The target is the nucleoid-associated protein FDA94_15970 from Actinomycetota.

Target sequence: MQQLLEQAQLMQQQLVSAQQELNDAEVQGSAGGGLVVATVNGSGELLELKISPKVIDSGDAAETAETVADLVIAAVRDAVRAAGELQQEKLGPLSQGLGQLPGF

Starting binder, a minibinder of 73 residues: SEEEELRELRRLLRSLERHLRRLQARAAAIAAAGGGSREARRRRRRILRALRELISRVQNHIRDIREFLAENQ

Structure prediction before any mutation:
Amino acid sequence: MQQLLEQAQLMQQQLVSAQQELNDAEVQGSAGGGLVVATVNGSGELLELKISPKVIDSGDAAETAETVADLVIAAVRDAVRAAGELQQEKLGPLSQGLGQLPGF
Amino acid sequence: SEEEELRELRRLLRSLERHLRRLQARAAAIAAAGGGSREARRRRRRILRALRELISRVQNHIRDIREFLAENQ
């Protein structure tokens, strides 16, 4: 029992810590040279979009709408890519087993 | 005491089950993602492999706890 309890406690503590770090992290992606910036957390949840008024073409609202949509998709994809890298950093060591020393 | 240790194992079991569901949902979301460059697809495959290995390890802990609790009810 004690060995089972210790192993389960360690795994649970590592999972809780990794999940908290991912939830607390904010990761950004951008598109159009910064015209659209998306912020996601480490789990990939969208938290914020910032869209520059510079994307607006006052002479063509339909074109502006399409351009904005395309840039938003690209910015969110870029942010999600970066969040995936963070997920690998935080979760990857746990997949290799609890035999790794603390701090790796 | 043995009673306190069994209570802790039950608490850990519930916690591990919650985290397993989160890991499985994350793996499903990544697997459903499409597109991207060749590098992005390769990176996604690496993440999925690591995540599935972690899921398996968590499932093993859950199985061991469940078996122990069933023998000591």

Every effect on binding described here comes from a computed interface score, and the structures are computed too; nothing has been measured in an experiment.

The first mutant carries a single mutation, H19Q, in the binder's first helix. It comes out behind the starting design in the prediction. In the start, H19 rests against the target's L15 and V16. Q19 keeps L15 but loses V16, and the whole binder settles in a somewhat different pose, in which L9 lets go of the target's M1 while L16 picks up A8 and M11. A likely reason is that glutamine lacks the flat ring that histidine can lay against a hydrophobic neighbor such as V16. The starting design remains the best design so far, with H19 in place.

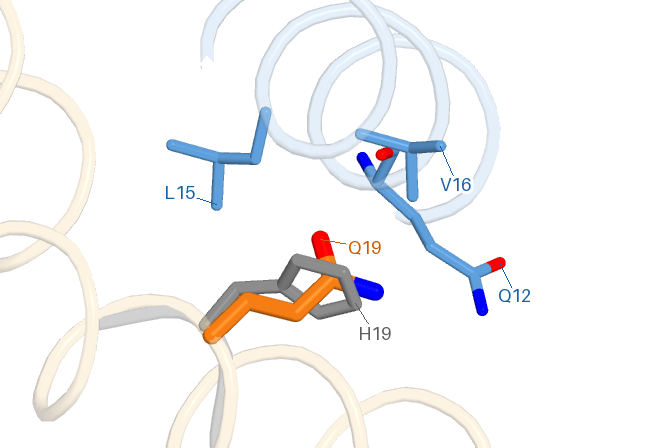
Close-up of H19Q, with the old side chain in gray, the new one in orange and the target's Q12, L15 and V16 in blue; the old binder is laid onto the new pose. Each close-up shows one of several predicted models, with close polar atoms joined by dashes; the text counts only contacts that most of the models share.

The next mutant combines E2D and L12F, both in the first helix. It also comes out behind in the prediction. E2 sits against the target's M1, and the shorter D2 hardly reaches it. F12 holds on to the same target residues as L12 did, namely A8, Q9 and Q12, but nearby S15 loses its hydrogen bond to Q12. Perhaps the bulkier phenylalanine disturbs its surroundings, though the two mutations arrive together and the drop can't be assigned to either. Neither is kept.

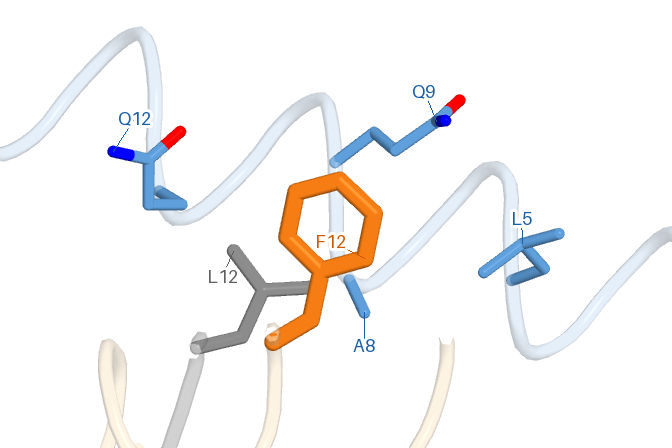
Close-up of L12F beside the target's L5, A8, Q9 and Q12.

Four mutations come together in the next mutant: L16A and L23V in the first helix, A50Q and F68I in the second. The prediction puts it behind the starting design. L16 lies against the target's Q12, while A16 touches M11 instead. V23 makes only faint contacts, as L23 did, and Q50 swaps a weak touch on S95 for an equally weak one on E21. I68 keeps L4 but gives up M1, which F68 had reached. The pose moves as well. Losing side-chain size at positions 16 and 68 may well contribute, but four simultaneous changes hide which one matters. The best design so far is still the start.

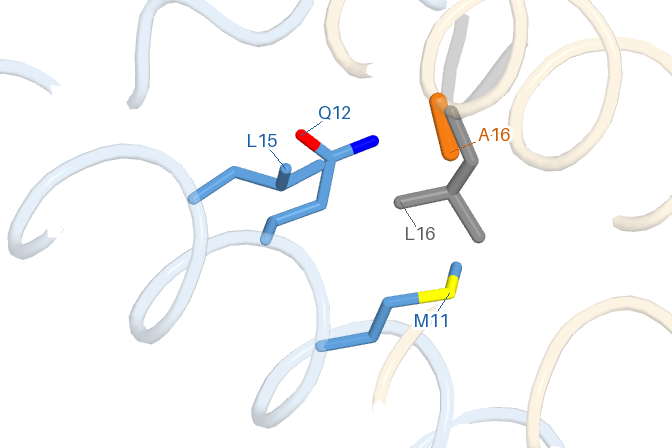
Close-up of L16A with the target's M11, Q12 and L15; the old binder is laid onto the new pose.

Now E2L in the first helix is paired with F68R near the end of the second. This mutant scores about level with the best design so far, neither ahead nor behind. L2 loses most of its hold on the target's M1, even though it is hydrophobic and E2 was not. R68 replaces an aromatic ring with a long, charged chain, yet still lies against both M1 and L4, as F68 did. The carbon-rich stretch of arginine can probably cover hydrophobic residues in place of the ring. With no gain predicted, the starting design stays the reference.

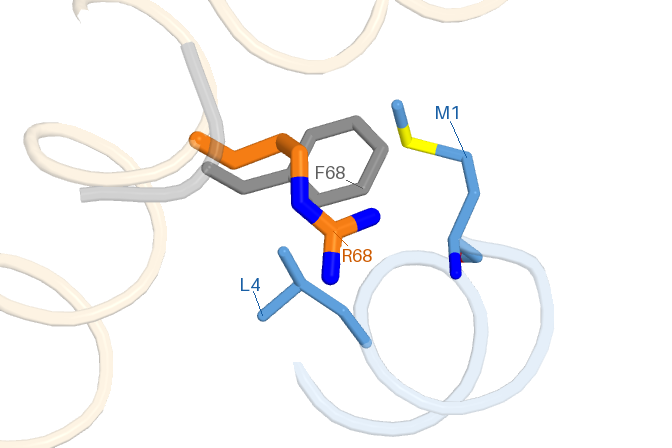
Close-up of F68R with the target's M1 and L4.

The next mutant tests one mutation alone, E5R, in the first helix. It comes out level in the prediction. E5 and R5 touch the same target residues, M1 and L5. Reversing the charge changes little here, presumably because neither of those two partners carries a charged side chain. The starting design is kept, with E5.

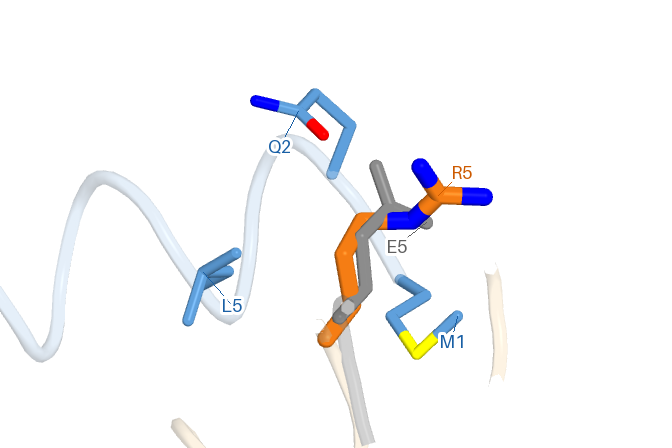
Close-up of E5R with the target's M1, Q2 and L5.

Next come four mutations at once: E5K and L23Q in the first helix, H61F and I65E in the second. This mutant comes out far behind in the prediction, and the model can't place it on the target with any confidence, so its new contacts can't be read. In the best design so far, I65 lies against the target's L4 and A8, and H61 against Q7 and M11. Putting a negative charge at position 65, over such hydrophobic residues, is a plausible cause of trouble, but the mutant doesn't separate it from the other three changes. All four are dropped.

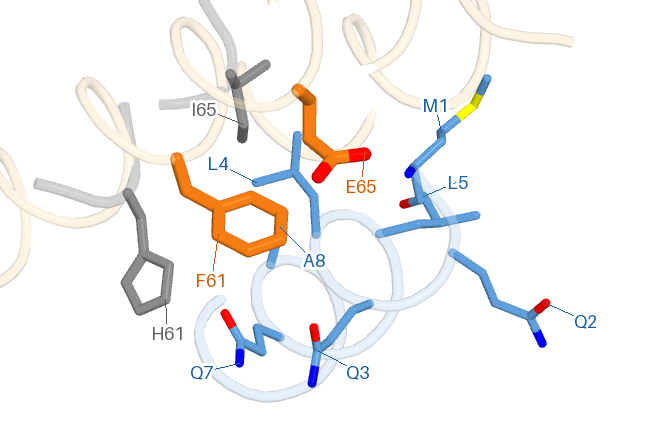
Close-up of H61F and I65E with the target's M1, Q2, Q3, L4, L5, Q7 and A8; the variant is laid onto the earlier design's pose.

Another set of four follows: A29R near the end of the first helix, and A40N, H61I and F68L in the second. This mutant comes out ahead in the prediction and becomes the best design so far, so all four mutations are carried forward. I61 keeps the contacts of H61 with the target's Q7 and M11 and adds A8. L68 touches M1 and L4, just as F68 did. Neither R29 nor N40 has a steady contact with the target. Elsewhere, the binder's L16 and V58 now reach M11. Isoleucine is more hydrophobic than histidine, which suits A8 and M11, so H61I is a reasonable candidate for the gain, though no mutant tests it alone.

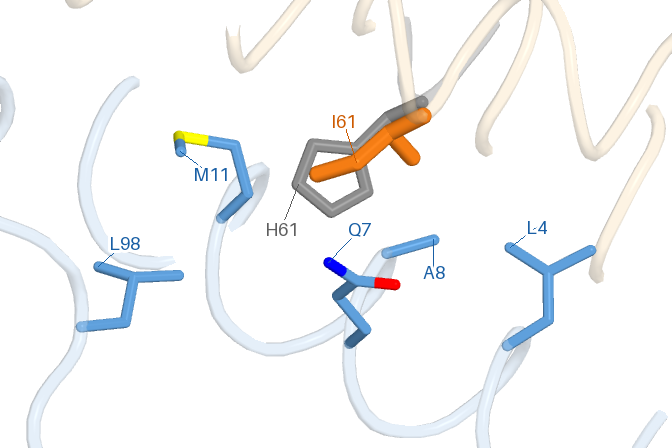
Close-up of H61I with the target's L4, Q7, A8, M11 and L98.

From this new reference, the next mutant takes L12T, S15E and L23Y in the first helix together with I61G in the second. It falls far behind in the prediction, with no placement on the target that can be trusted. Before the change, L12 covers A8, Q9 and Q12; S15 hydrogen-bonds to Q12; L23 touches L91; and I61 rests on Q7, A8 and M11. Glycine has no side chain to fill the place of I61, and threonine is smaller and more polar than leucine. Either loss could weaken the predicted interface, but the set can't be untangled. The best design so far is unchanged.

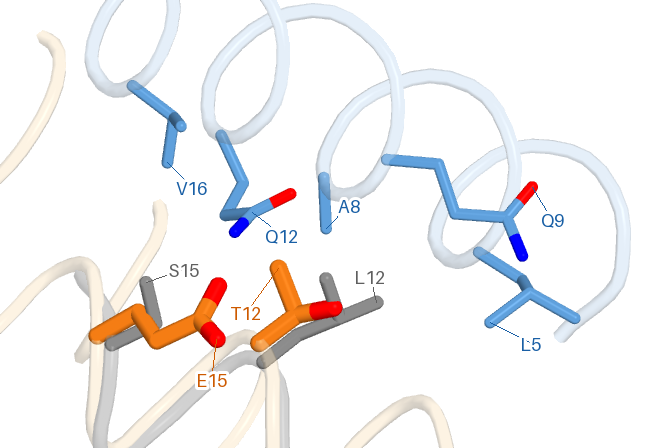
Close-up of L12T and S15E with the target's L5, A8, Q9, Q12 and V16; the variant is laid onto the earlier design's pose.

L9F in the first helix and V58R in the second make up the next mutant. The prediction places it far behind, and the modelled complex is too uncertain to show what F9 and R58 would touch. In the best design so far, L9 sits on the target's M1 and L5, and V58 on M11. Arginine brings a charge to a spot where a small hydrophobic side chain meets a hydrophobic methionine, which may be unfavorable; the larger ring at position 9 may also matter. Both mutations are set aside.

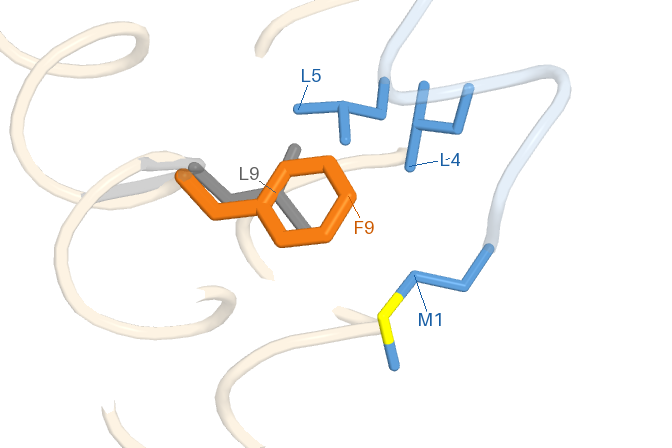
Close-up of L9F with the target's M1, L4 and L5; the variant is laid onto the earlier design's pose.

The next mutant pairs L16N in the first helix with E53W in the second. It too lands far behind in the prediction, again without a dependable pose. L16 lies against the target's M11 and Q12, whereas E53 has only a slight touch on S95. Asparagine is polar and shorter than leucine, so it is probably a poor match for M11. Still, the large tryptophan arrives at the same time, and its share is unknown. L16 and E53 both stay.

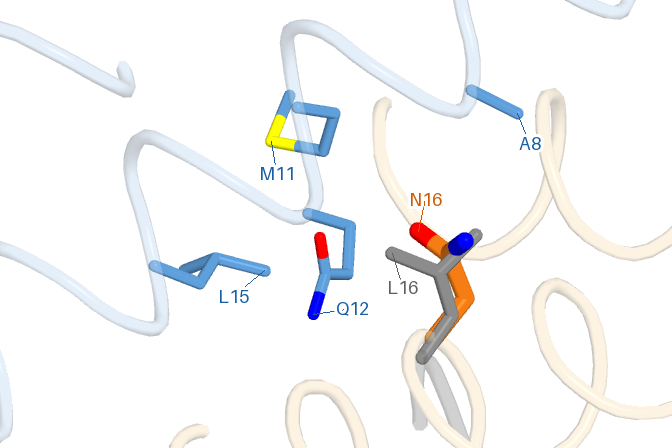
Close-up of L16N with the target's A8, M11, Q12 and L15; the variant is laid onto the earlier design's pose.

E8I and R26N in the first helix are joined by E53Y and L54K in the second. This mutant is far behind the best design so far in the prediction, and the model finds no convincing way to dock it. Several established contacts are at stake: E8 on the target's L5, R26 with its hydrogen bond to Q87, and L54 against M11, L94 and S95. A lysine at position 54 would set a positive charge beside M11 and L94, a likely handicap, but one that can't be separated from the other mutations. None of them is carried forward.

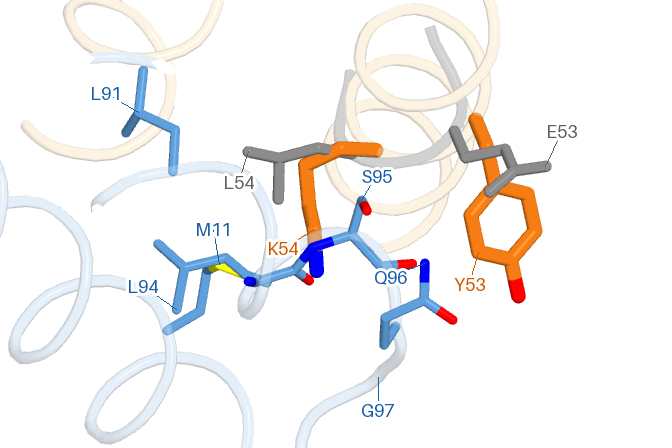
Close-up of L54K and E53Y with the target's M11, L91, L94, S95, Q96 and G97; the variant is laid onto the earlier design's pose.

The next four mutations all fall in the first helix: E8D, L9N, S15K and R22K. The result is again far behind in the prediction, and the complex can't be modelled reliably. E8 and L9 both rest on the target's L5, with L9 also on M1; S15 hydrogen-bonds to Q12; R22 only grazes Q19. L9N puts a polar side chain where a hydrophobic one meets M1 and L5, and that may be the most costly change, although the group gives no proof of it. The best design so far keeps all four original residues.

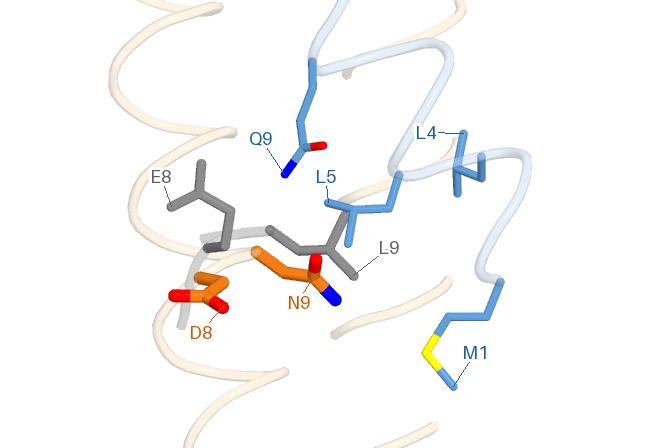
Close-up of L9N and E8D with the target's M1, L4, L5 and Q9.

E53R and I61F, both in the second helix, form the next mutant. It comes out level with the best design so far. R53 has the same faint touch on the target's S95 as E53. F61 keeps Q7, A8 and M11 and adds L4, but the binder's L16 and V58 both lose M11. A larger hydrophobic side chain is evidently tolerated at position 61 in this setting, and its extra contact may be offset by those lost nearby. I61 and E53 are retained.

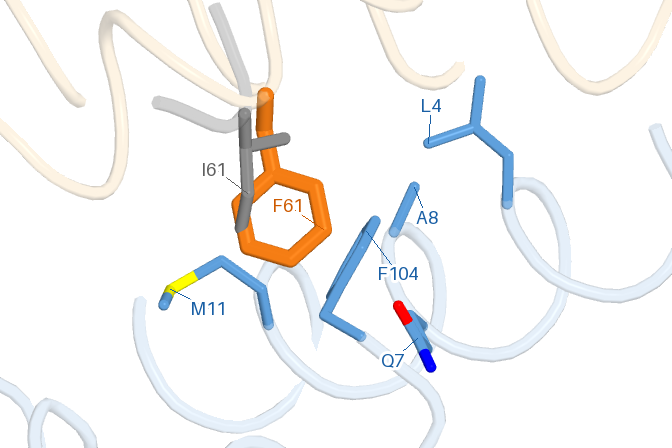
Close-up of I61F with the target's L4, Q7, A8, M11 and F104.

Next, L12I in the first helix is combined with L68F in the second, which restores the starting residue at position 68. The prediction shows no real difference from the best design so far. I12 touches the same target residues as L12: A8, Q9 and Q12. F68 stays on L4 but no longer reaches M1, and D64 loses its contact with L4. Leucine and isoleucine are alike in size and hydrophobicity, which probably explains why position 12 accepts the exchange. The design goes forward with L12 and L68.

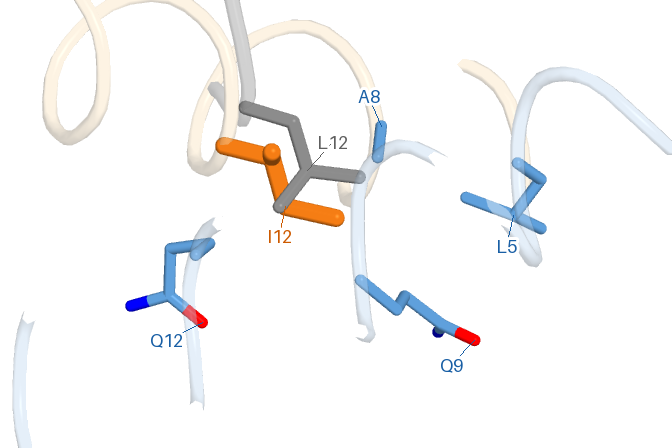
Close-up of L12I with the target's L5, A8, Q9 and Q12.

The next mutant holds L12R in the first helix and E53G, L54D and L68E in the second. It comes out far behind in the prediction, with no trustworthy pose. Three of these mutations replace a leucine with a charged residue: L12 had covered A8, Q9 and Q12; L54 had covered M11, L94 and S95; and L68 had covered M1 and L4. Charge among so many hydrophobic neighbors is a likely reason for the collapse, but no single mutation can be blamed. The best design so far stands.

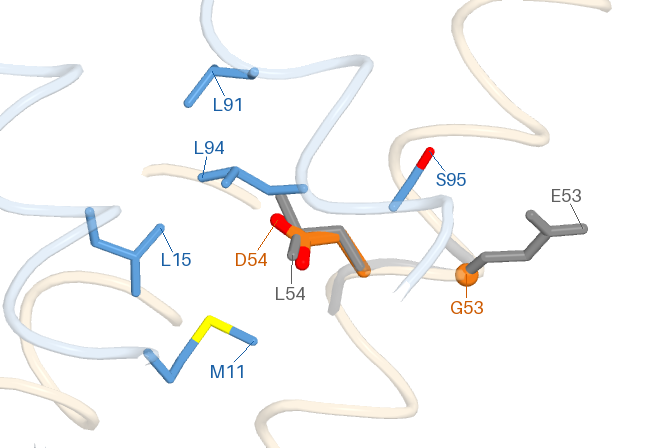
Close-up of L54D and E53G with the target's M11, L15, L91, L94 and S95; the variant is laid onto the earlier design's pose.

H19Q now returns, together with R22I in the first helix and I47V and D64E in the second. This mutant comes out behind in the prediction. As when it was tested alone, Q19 keeps the target's L15 and loses V16. I22 grazes Q19 just as R22 did, E64 keeps L4, and V47 moves from Q88 to L94. Around them, I61 loses Q7 and S15 no longer packs against Q12. The repeated loss of V16 fits the earlier result for H19Q, though the other mutations may add to the drop. H19, R22, I47 and D64 are all kept.

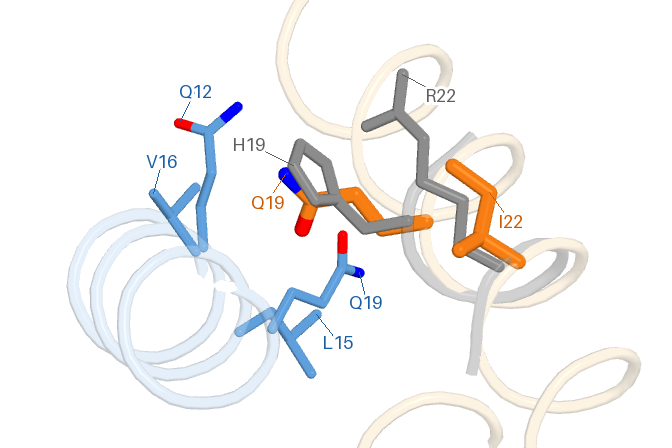
Close-up of H19Q and R22I with the target's Q12, L15, V16 and Q19; the old binder is laid onto the new pose.

Two mutations follow, E5Q in the first helix and A50T in the second. This mutant comes out ahead in the prediction, and both mutations enter the new best design so far. Q5 keeps the contacts of E5 with the target's M1 and L5 and gains a hydrogen bond to Q2. A50 had only brushed Q88 and S95; T50 hydrogen-bonds to Q88 and packs against both Q88 and L91. Threonine offers a hydroxyl group and a methyl group, which suits a polar residue beside a hydrophobic one. Which mutation contributes more is not settled.

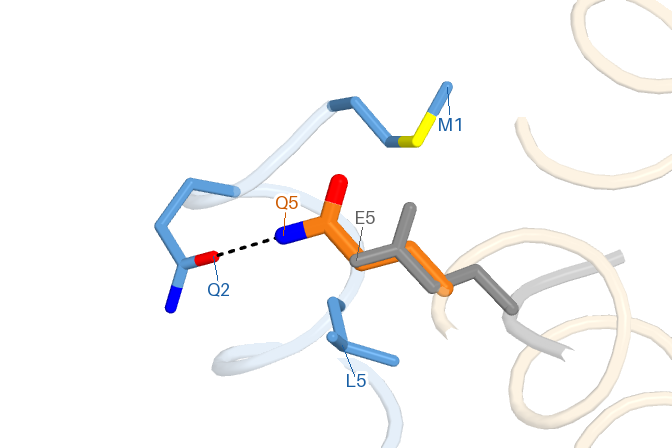
Close-up of E5Q with the target's M1, Q2 and L5.

The last mutant has one mutation, R43V, in the second helix. It comes out ahead in the prediction and is carried forward. R43 forms a salt bridge with the target's E85 but also sits close to R81, which has the same positive charge. V43 gives up the salt bridge and packs against R81, G84 and E85, while the binder's N40 gains a hydrogen bond to the backbone of R77. Removing the repulsion from R81 probably outweighs losing the attraction to E85. Since this mutation is tested alone, the predicted gain belongs to it.

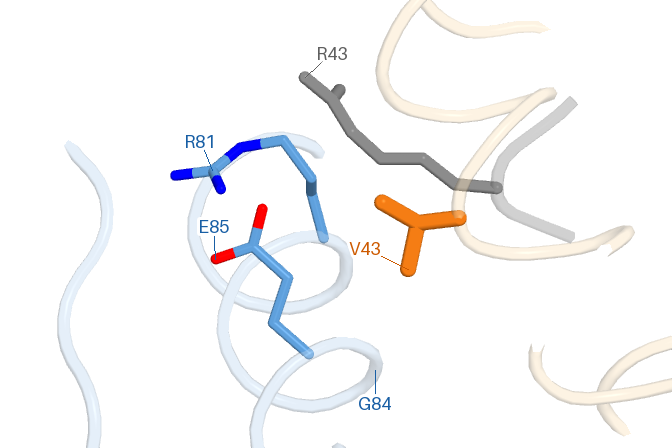
Close-up of R43V with the target's R81, G84 and E85.

This last mutant is the best design overall, far ahead of the start in the prediction. It carries E5Q, A29R, A40N, R43V, A50T, H61I and F68L.

Final binder: SEEEQLRELRRLLRSLERHLRRLQARAARIAAAGGGSRENRRVRRRILRTLRELISRVQNIIRDIRELLAENQ

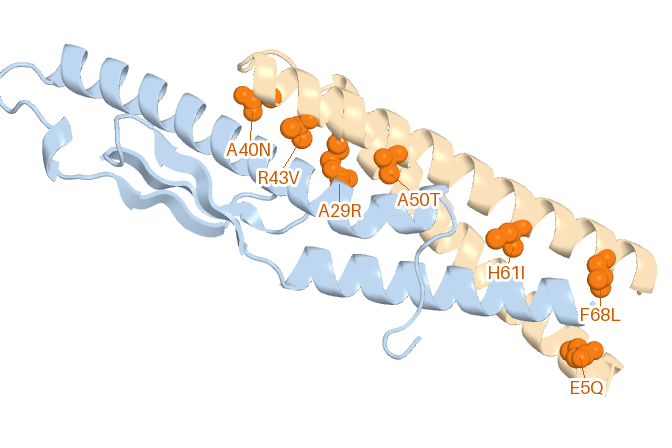
The whole final complex, with the target in pale blue, the binder in pale orange and the side chains that differ from the start as orange spheres.

Taken together, the predictions favor a binder whose two helices offer this target a hydrophobic core with polar contacts around it. In the first helix, L9, L12 and L16 cover M1, L5, A8, M11 and Q12. Position 12 accepts isoleucine, while every mutant with a polar or charged residue at 9, 12 or 16 falls far behind, always in company with other mutations. In the second helix, L54, V58, I61, I65 and L68 meet M1, L4, A8, M11, L91 and L94. Position 61 appears to want a hydrophobic side chain of some size: isoleucine is part of a winning set, phenylalanine is level in one pairing, and glycine appears only in a mutant that fails badly. Position 68 is more forgiving, since leucine, phenylalanine and even arginine hold up in some combinations, but glutamate appears only in a far weaker one.

Around this core, the predictions favor side chains matched to their neighbors. H19 is worth keeping for L15 and V16, as H19Q loses ground both alone and in a group. At position 5, glutamine can bond to Q2, though arginine does no harm when tested alone. T50 suits Q88 and L91, with its credit shared with Q5. Near R81, the uncharged V43 is favored over arginine, the clearest single lesson here. What to avoid, then, is placing charge against the hydrophobic stretch from M1 to M11 or near L94, shrinking the side chains that cover it, and setting a positive charge beside R81.